# Shaping a nanobody against methionine--tRNA ligase

Target, methionine--tRNA ligase (possibly a single domain of it): MITYDDFKKLELRVAVIKEASFHPDADKLYVLKIDSGGTEKQLVAGIRQHYLPEELIGKQIIIIDNLEPKAVRGIMSNGMLLAASDEDGLSLICPDKPRKPGSTVK

Starting nanobody, numbered sequentially along the chain, as is the target: QVQLQESGGGLVQPGGSLRLSCAASGRISGRDEMGWFRQAPGKGREFVASIDWGVGDTDYTDSVKGRFTISRDNAKNTMYLQMNNLKPEDTATYYCARFDNPYGGTEPSDVKHWGQGTQVTVSS

A model of the two together, with the target as the first chain:
């Protein structure tokens, strides 16, 4: 069981995917450029086998904006997107209606 | 704390097959990445294969592509490595691994929990 104070540690935000390219060293990873409210950030994301690059450009997603940066297979990731998955597939977590990049998620 | 126990190693002739299993002591989250590493005598641990526990996406080192298949049984908390067309260079101790991130990795430093290892020896 977690508290509301634990939840508040996560900076969840709306972001827009601006660019998607294949990770050079991993078959299941994209390198994404995203806009999270006026600043472009780079994410590494394990969604390559579920989305074509053209499906991603312009798509709004939900990210954890304050996750500790980490090199993933040699490429820096500054945050993490949210996705739902089961044995049959993966779906990005998105706002139901468009919102400004950087919008707060609660 | 999850504990990992490998089984299924043994001696096999070149061209033969083995199936490794890795049983976890507790439920593996759909957020987790699991994998196999191996260590040949005189070498460091090298990445073999990984699987996303949630969606089942896989990754393999080049030298095993087309010969090895990683899989999991979510209900049994068990990961498998089916090894076909085995070669002498596949001889190693094989380790089950749970990663410290959702994407896995290819470096031993990316691994949060290791199993104890199971020996695979390929020789005539």
């Amino acid at each position: 069981m977690i508290t509301y104070d634990d939840f508040k540690k996560l900076e969840l935000r709306v972001a827009v995917i601006k660019e998607a390219s294949f990770h050079p060293d991993a078959d299941k990873l994209y390198v994404l450029k995203i806009d999270s409210g006026g600043t472009e950030k780079q994410l590494v994301a394990g969604i390559r086998q579920h989305y074509l690059p053209e499906e991603l450009i312009g798509k709004q997603i939900i990210i954890i904006d304050n996750l500790e940066p980490k090199a993933v297979r040699g490429i820096m990731s500054n945050g993490m997107l949210l996705a739902a998955s089961d044995e049959d597939g993966l779906s990005l977590i998105c706002p139901d209606k468009p919102r400004k990049p950087g919008s707060t998620v609660k | 704390q999850v504990q990992l126990q490998e089984s299924g190693g043994g001696l096999v002739q070149p061209g033969g097959s083995l199936r490794l299993s890795c049983a976890a002591s507790g439920r593996i989250s759909g957020r987790d990445e699991m994998g196999w590493f191996r260590q040949a005598p005189g070498k460091g641990r090298e990445f073999v294969a990984s699987i996303d526990w949630g969606v089942g996406d896989t990754d393999y080192t080049d030298s095993v592509k087309g010969r090895f298949t990683i899989s999991r049984d979510n209900a049994k908390n068990t990961m498998y490595l089916q090894m076909n067309n085995l070669k002498p260079e596949d001889t190693a101790t094989y380790y089950c691994a749970r990663f410290d991130n959702p994407y896995g990795g290819t470096e031993p430093s990316d691994v949060k929990h290791w199993g104890q290892g199971t020996q695979v020896t390929v020789s005539s």

The structures and binding effects described here, however plausible, are computed predictions rather than measurements.

## Round 1: Y103F

The binder's Tyr103, in CDR3, hydrogen-bonds to the backbone of target Val44 and rests against Ala45 and Val72. The Y103F variant is predicted to bind about as tightly as the starting design, which is kept. Phenylalanine loses the hydrogen bond but lies against target Leu29, Ala45, Gly46 and Val72. The hydroxyl seems dispensable on this largely nonpolar patch.

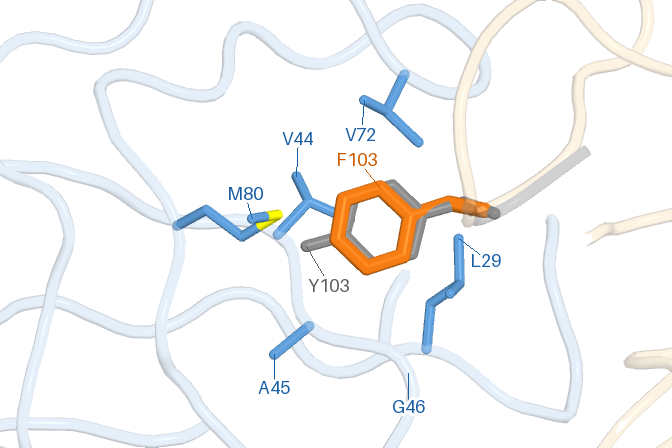
Y103F near target Leu29, Val44 and Val72, with the old side chain gray, the new one orange and target residues blue. The close-ups each come from a single predicted structure, whose polar contacts are dashed; a bond that most other predictions lack is treated as absent in the text.

## Round 2: D52R

The binder's Asp52, in CDR2, only grazes target Lys28. Adding D52R should make binding much weaker, and the mutation is dropped. The complex cannot be modelled with confidence, so no contacts can be read. A long, positive side chain beside a lysine plausibly brings both repulsion and crowding.

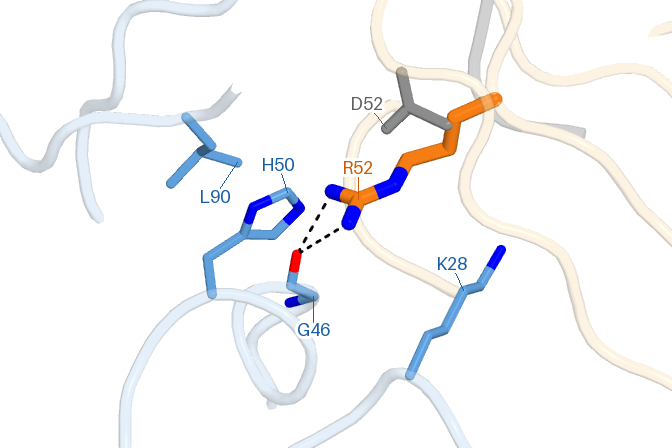
D52R with target Lys28, Gly46, His50 and Leu90.

## Round 3: R31L, G54V, F99Q, G105L

The binder's Arg31 (CDR1) and Phe99 (CDR3) have no lasting hold on the target. Its Gly54 (CDR2) brushes target Ser85, Asp86 and Glu87, and its Gly105 (CDR3) brushes Arg73. Set against the best design so far, the variant is predicted to bind about the same, and it is not kept.

Val54 settles against target Ser85 and Asp86, Leu105 hydrogen-bonds through its backbone to Arg73, and the other two remain disengaged. The added contacts bring no net gain, although opposing effects could be cancelling.

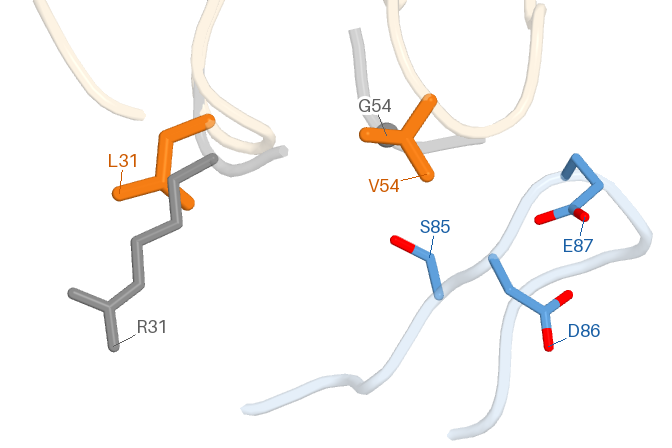
G54V and R31L, with target Ser85, Asp86 and Glu87.

## Round 4: T106D

The binder's Thr106, in CDR3, leans on target Arg73. What T106D produces, by prediction, is tighter binding, and the variant becomes the best design so far. Aspartate keeps the contact and adds a salt bridge to Arg73. Similar in size to threonine, it probably supplies a complementary charge without needing more room.

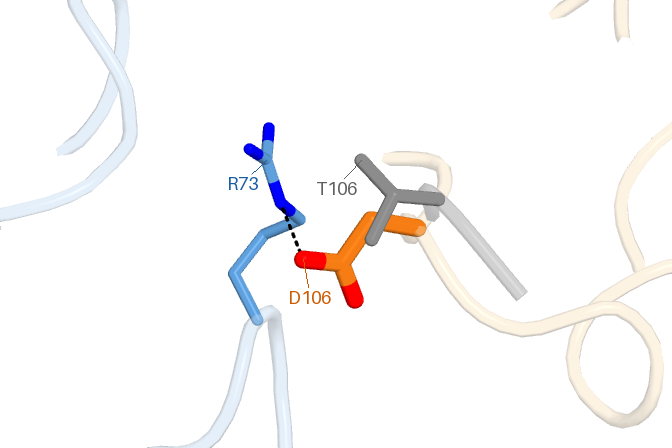
T106D beside target Arg73.

## Round 5: D57I, D59T, Y103F, D106A

In CDR2, the binder's Asp57 touches target Lys28 and Gln49 and hydrogen-bonds to His50. Its Asp59 touches target Ala26 and Lys28 and pairs with Arg73, though close to the like charge of Asp27. Binder Tyr103 covers target Leu29 and Val44 to Gly46, while binder Asp106 also pairs with Arg73.

This variant is predicted to bind far less tightly than the best design so far and is discarded. No reliable binding arrangement emerges. Y103F alone was tolerated earlier, so suspicion falls on the combined loss of the aspartates.

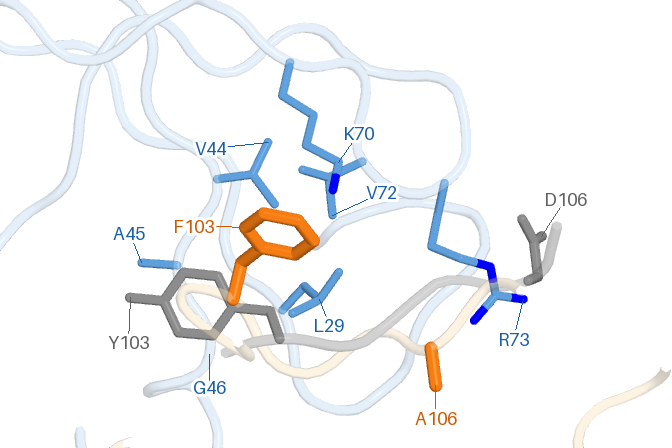
Y103F and D106A, with target residues including Leu29, Val72 and Arg73.

## Round 6: I51V, D52L, G54D, V55S

All four positions lie in the binder's CDR2. Ile51 and Asp52 skim target Lys28, Gly54 skims Ser85 to Glu87, and Val55 sits against His50 and Gly89. Adding these mutations should weaken binding greatly, so none is retained.

Val51 loses touch, Leu52 meets target Lys28, Asp54 hydrogen-bonds to Ser85, and Ser55 hardly reaches His50. Possible costs include the lost valine packing and the shift of a negative charge from near target Lys28 toward the acidic Asp86 and Glu87.

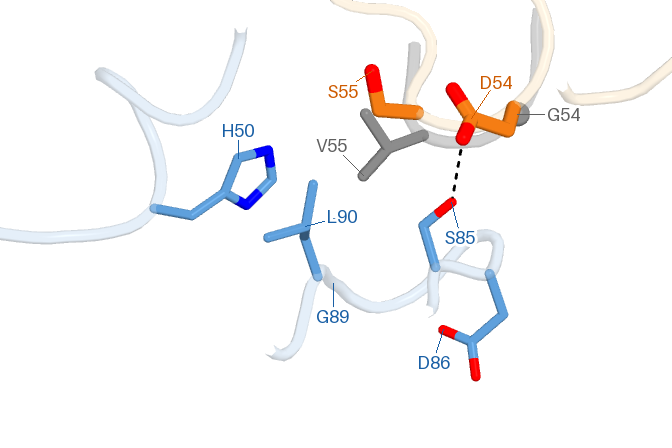
V55S and G54D, with target His50, Ser85, Asp86 and Gly89.

## Round 7: Y103L

The binder's Tyr103 lies across target Leu29, Val44, Ala45 and Gly46. Compared with the best design so far, the Y103L variant is expected to bind about equally well, and tyrosine stays. Leucine contacts target Val44 and Val72, while binder Asp110 loses a salt bridge to target Lys70. A nonpolar side chain apparently serves here even without a ring.

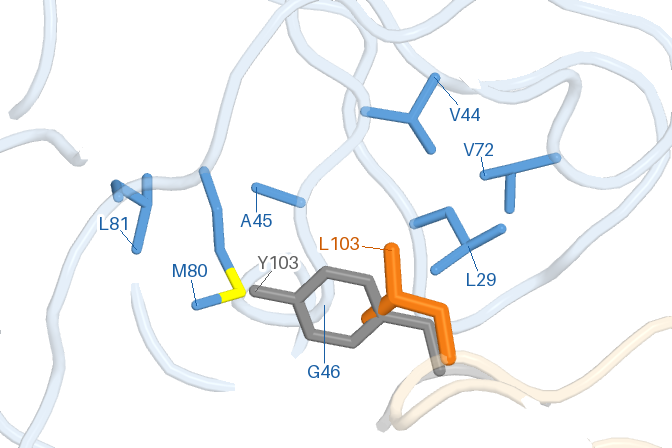
Y103L among target Leu29, Val44, Val72 and Met80.

## Round 8: D52Y

The binder's Asp52 sits just within reach of target Lys28. D52Y produces weaker predicted binding and is set aside. Tyrosine presses against target Lys28 and Gly46, but the extra contact does not pay. As with arginine and leucine here, the change removes a small acid near a lysine, suggesting that charge or compactness matters more than direct contact.

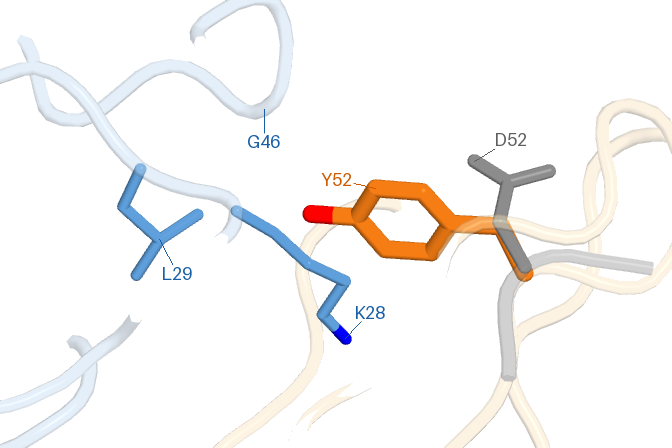
D52Y with target Lys28, Leu29 and Gly46.

## Round 9: T58I, D59Q, N101Y, D110E

The binder's Thr58 (CDR2) lightly touches target Lys28 and Gln49, and its Asp59 forms a salt bridge with Arg73. In CDR3, Asn101 rests on target Lys70 and Asp110 pairs with that lysine. The variant is predicted to bind less tightly than the best design so far and goes no further.

Ile58 stays peripheral and Tyr101 meets target Lys70 and Val72, but neither Gln59 nor Glu110 keeps its salt bridge. Those losses are a likely cause, and glutamate's drift hints that length matters alongside charge.

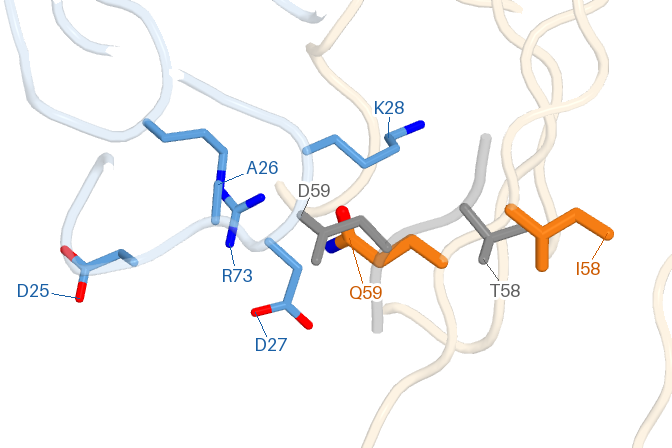
D59Q and T58I, with target Asp27, Lys28 and Arg73.

## Round 10: G54V, Y103L, G105Y, E107D

The binder's Gly54 skirts target Ser85 to Glu87, its Tyr103 covers the patch around Val44, and its Gly105 scarcely reaches Arg73. Its Glu107, in CDR3, has no stable partner. Adding these mutations should make binding tighter, and all four enter the best design so far.

Val54 meets target Ser85 and Asp86, Leu103 meets Val72 and Met80, Tyr105 lies against Lys28, Leu29 and Arg73, and Asp107 forms a salt bridge with Lys70. Binder Asp106 loses its salt bridge but hydrogen-bonds to the backbone of target Arg73. The tyrosine and the new charge pair are attractive explanations, though neither is tested alone.

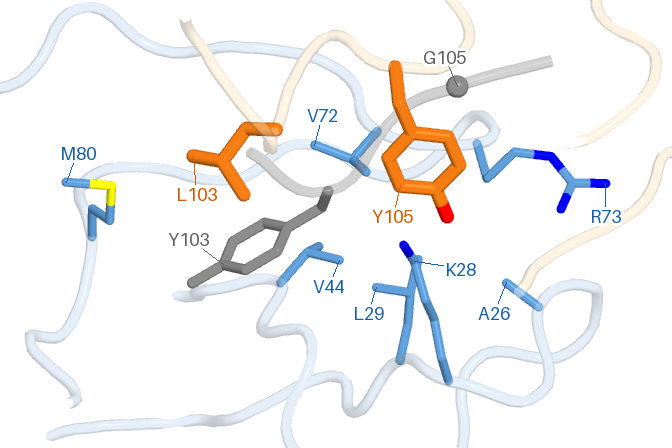
Y103L and G105Y, with target Lys28, Leu29, Val72, Arg73 and Met80.

## Round 11: E33Y, S50G, L103I, D106S

The binder's Glu33 (CDR1) forms a salt bridge with target Lys28, which binder Ser50 (CDR2) just brushes. Binder Leu103 touches target Val72 and Met80, and binder Asp106 holds the backbone of Arg73. Against the best design so far, the variant's modelled binding is much weaker, and it is dropped.

Ile103 preserves leucine's contacts and Gly50 disengages. Tyr33 loses the salt bridge and Ser106 the hydrogen bond, so the removal of acids facing basic target residues may again be responsible.

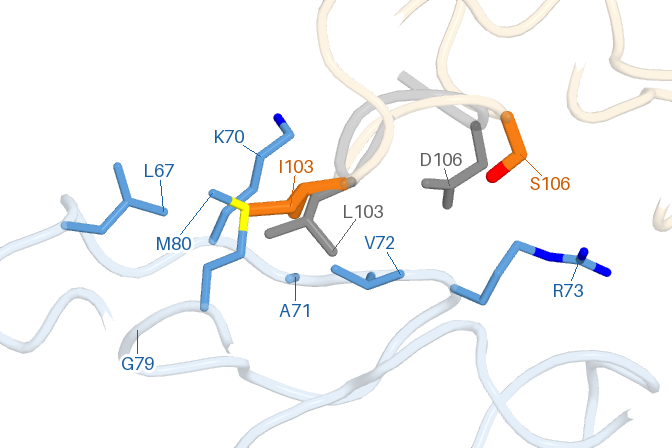
L103I and D106S, with target Val72, Arg73 and Met80.

## Round 12: F99Q

The binder's Phe99 makes no persistent contact with the target. What F99Q produces is tighter predicted binding, and it joins the best design so far. Glutamine is equally disengaged, so contacts do not explain the gain. An effect on the shape of CDR3 is conceivable, and may depend on context, since round 3 included this mutation without net benefit.

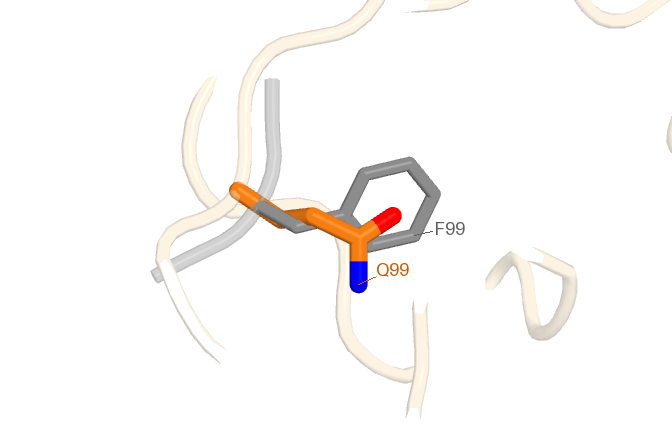
F99Q, with no target residue close enough to be drawn.

## Round 13: D106W

The binder's Asp106 nestles against target Arg73 and hydrogen-bonds to its backbone. The D106W variant is predicted to bind far less tightly than the best design so far, so aspartate stays. Tryptophan makes only glancing contact with Arg73, and binder Tyr105 loses target Lys28 and Leu29. The bulky, uncharged ring seems to forfeit its own grip and unseat its neighbor.

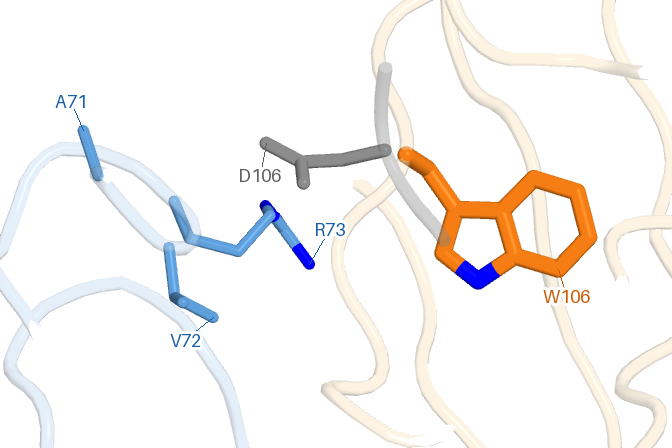
D106W near target Ala71, Val72 and Arg73.

## Round 14: N101F

The binder's Asn101 now only grazes target Lys70. Adding N101F should make little difference to binding, and it is not adopted. Phenylalanine lies against Lys70, as does binder Asp107. The ring appears to fit but to offer little at a lysine that already has acidic partners.

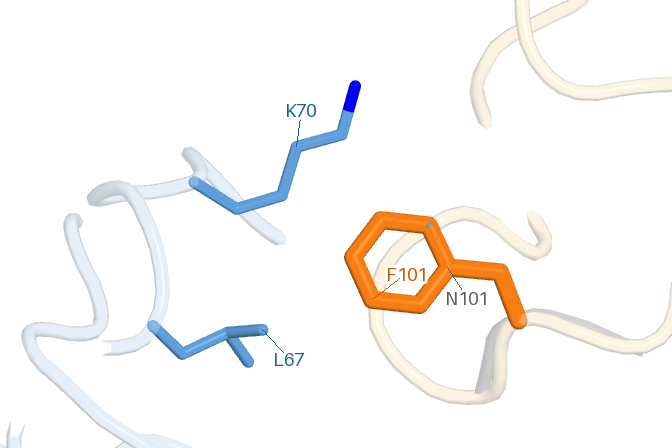
N101F with target Leu67 and Lys70.

## Round 15: L103Y, Y105G, D106T, D107E

These mutations restore four starting residues in the binder's CDR3. Leu103 currently touches target Lys70, Val72 and Met80, Tyr105 spans Lys28, Leu29 and Arg73, Asp106 holds Arg73, and Asp107 pairs with Lys70. Beside the best design so far, the variant is expected to bind much more weakly, and it is discarded.

Tyr103 keeps only target Val72, Thr106 touches Arg73 without the hydrogen bond, and Gly105 and Glu107 lose their hold. This supports the collective value of the earlier CDR3 changes.

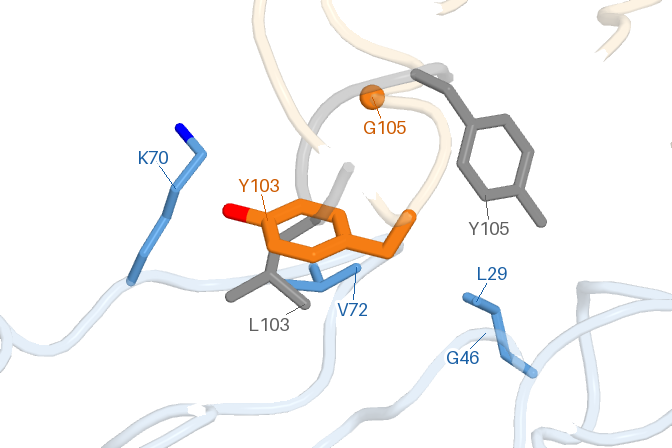
L103Y and Y105G near target Leu29, Lys70 and Val72, with the old binder laid onto the new pose.

## Round 16: V54A, N101Y, L103K, D110V

The binder's Val54 rests on target Ser85 and Asp86. Its Asn101 brushes target Lys70, its Leu103 contacts Lys70, Val72 and Met80, and its Asp110 pairs with Lys70. These mutations produce much weaker predicted binding and are not kept.

Ala54 retains only target Ser85 and Tyr101 meets Lys70, while Lys103 makes only faint contacts and Val110 loses the salt bridge. Putting a positive charge on a nonpolar patch near target Lys70, while removing an acid there, is probably costly.

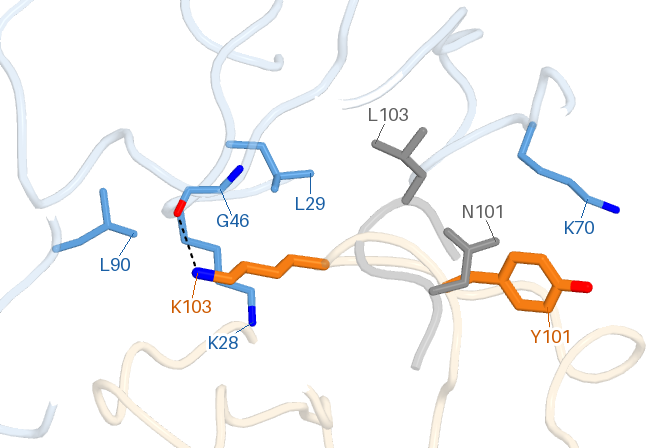
L103K and N101Y near target Lys28, Leu29 and Lys70, with the old binder laid onto the new pose.

## Round 17: D57P, L103W, G104S, D106Y

The binder's Asp57 hydrogen-bonds to target His50, and its Asp106 to the backbone of Arg73. Its Leu103 sits on target Lys70, Val72 and Met80, and its Gly104 skims Lys70. The variant is predicted to bind far less tightly than the best design so far, which stands.

Trp103 extends to target Leu67, Tyr106 spreads over Ala26, Leu29 and Arg73, and Ser104 remains marginal. However, Pro57 and Tyr106 lose the hydrogen bonds, and binder Asp59 loses its salt bridge to target Arg73. Broader packing apparently cannot replace these polar interactions.

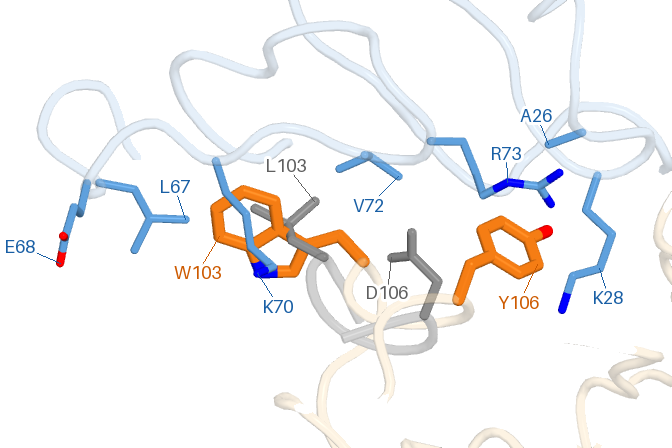
L103W and D106Y, with target Leu67, Lys70, Val72 and Arg73.

## The resulting design

The best design overall comes from round 12 and carries G54V, F99Q, Y103L, G105Y, T106D and E107D. It is predicted to bind far more tightly than the starting nanobody, with a confidently modelled interface.

Final sequence: QVQLQESGGGLVQPGGSLRLSCAASGRISGRDEMGWFRQAPGKGREFVASIDWVVGDTDYTDSVKGRFTISRDNAKNTMYLQMNNLKPEDTATYYCARQDNPLGYDDPSDVKHWGQGTQVTVSS

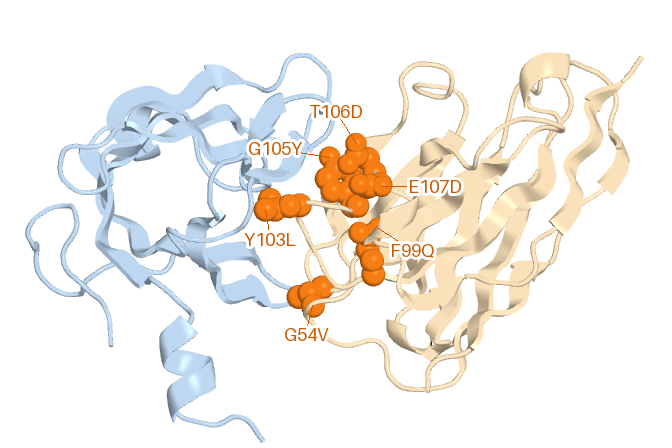
The final complex, with the target pale blue, the binder pale orange and side chains that differ from the start as orange spheres.

## What this target wants

The predictions favor acidic binder residues facing the target's basic ones: Glu33 at Lys28, Asp59 and Asp106 at Arg73, and Asp107 and Asp110 at Lys70. Binder Asp57 adds a hydrogen bond to target His50. Single mutations give the clearest support to Asp106 and to Asp52, despite the latter's slight contact. The other acids are judged only in combinations.

Nonpolar packing completes the modelled interface. Binder position 103 accepts leucine, phenylalanine or tyrosine, with the final leucine against target Val72 and Met80. Binder Tyr105 spans target Lys28, Leu29 and Arg73, while binder Val54 and Val55 cover target Ser85, Asp86, His50 and Gly89. Glutamine is favored at binder position 99, for reasons the contacts do not reveal.

The predictions argue against bulky replacements at binder positions 52 and 106, positive charge at 52 and probably 103, and trading salt bridges or hydrogen bonds for more contact area.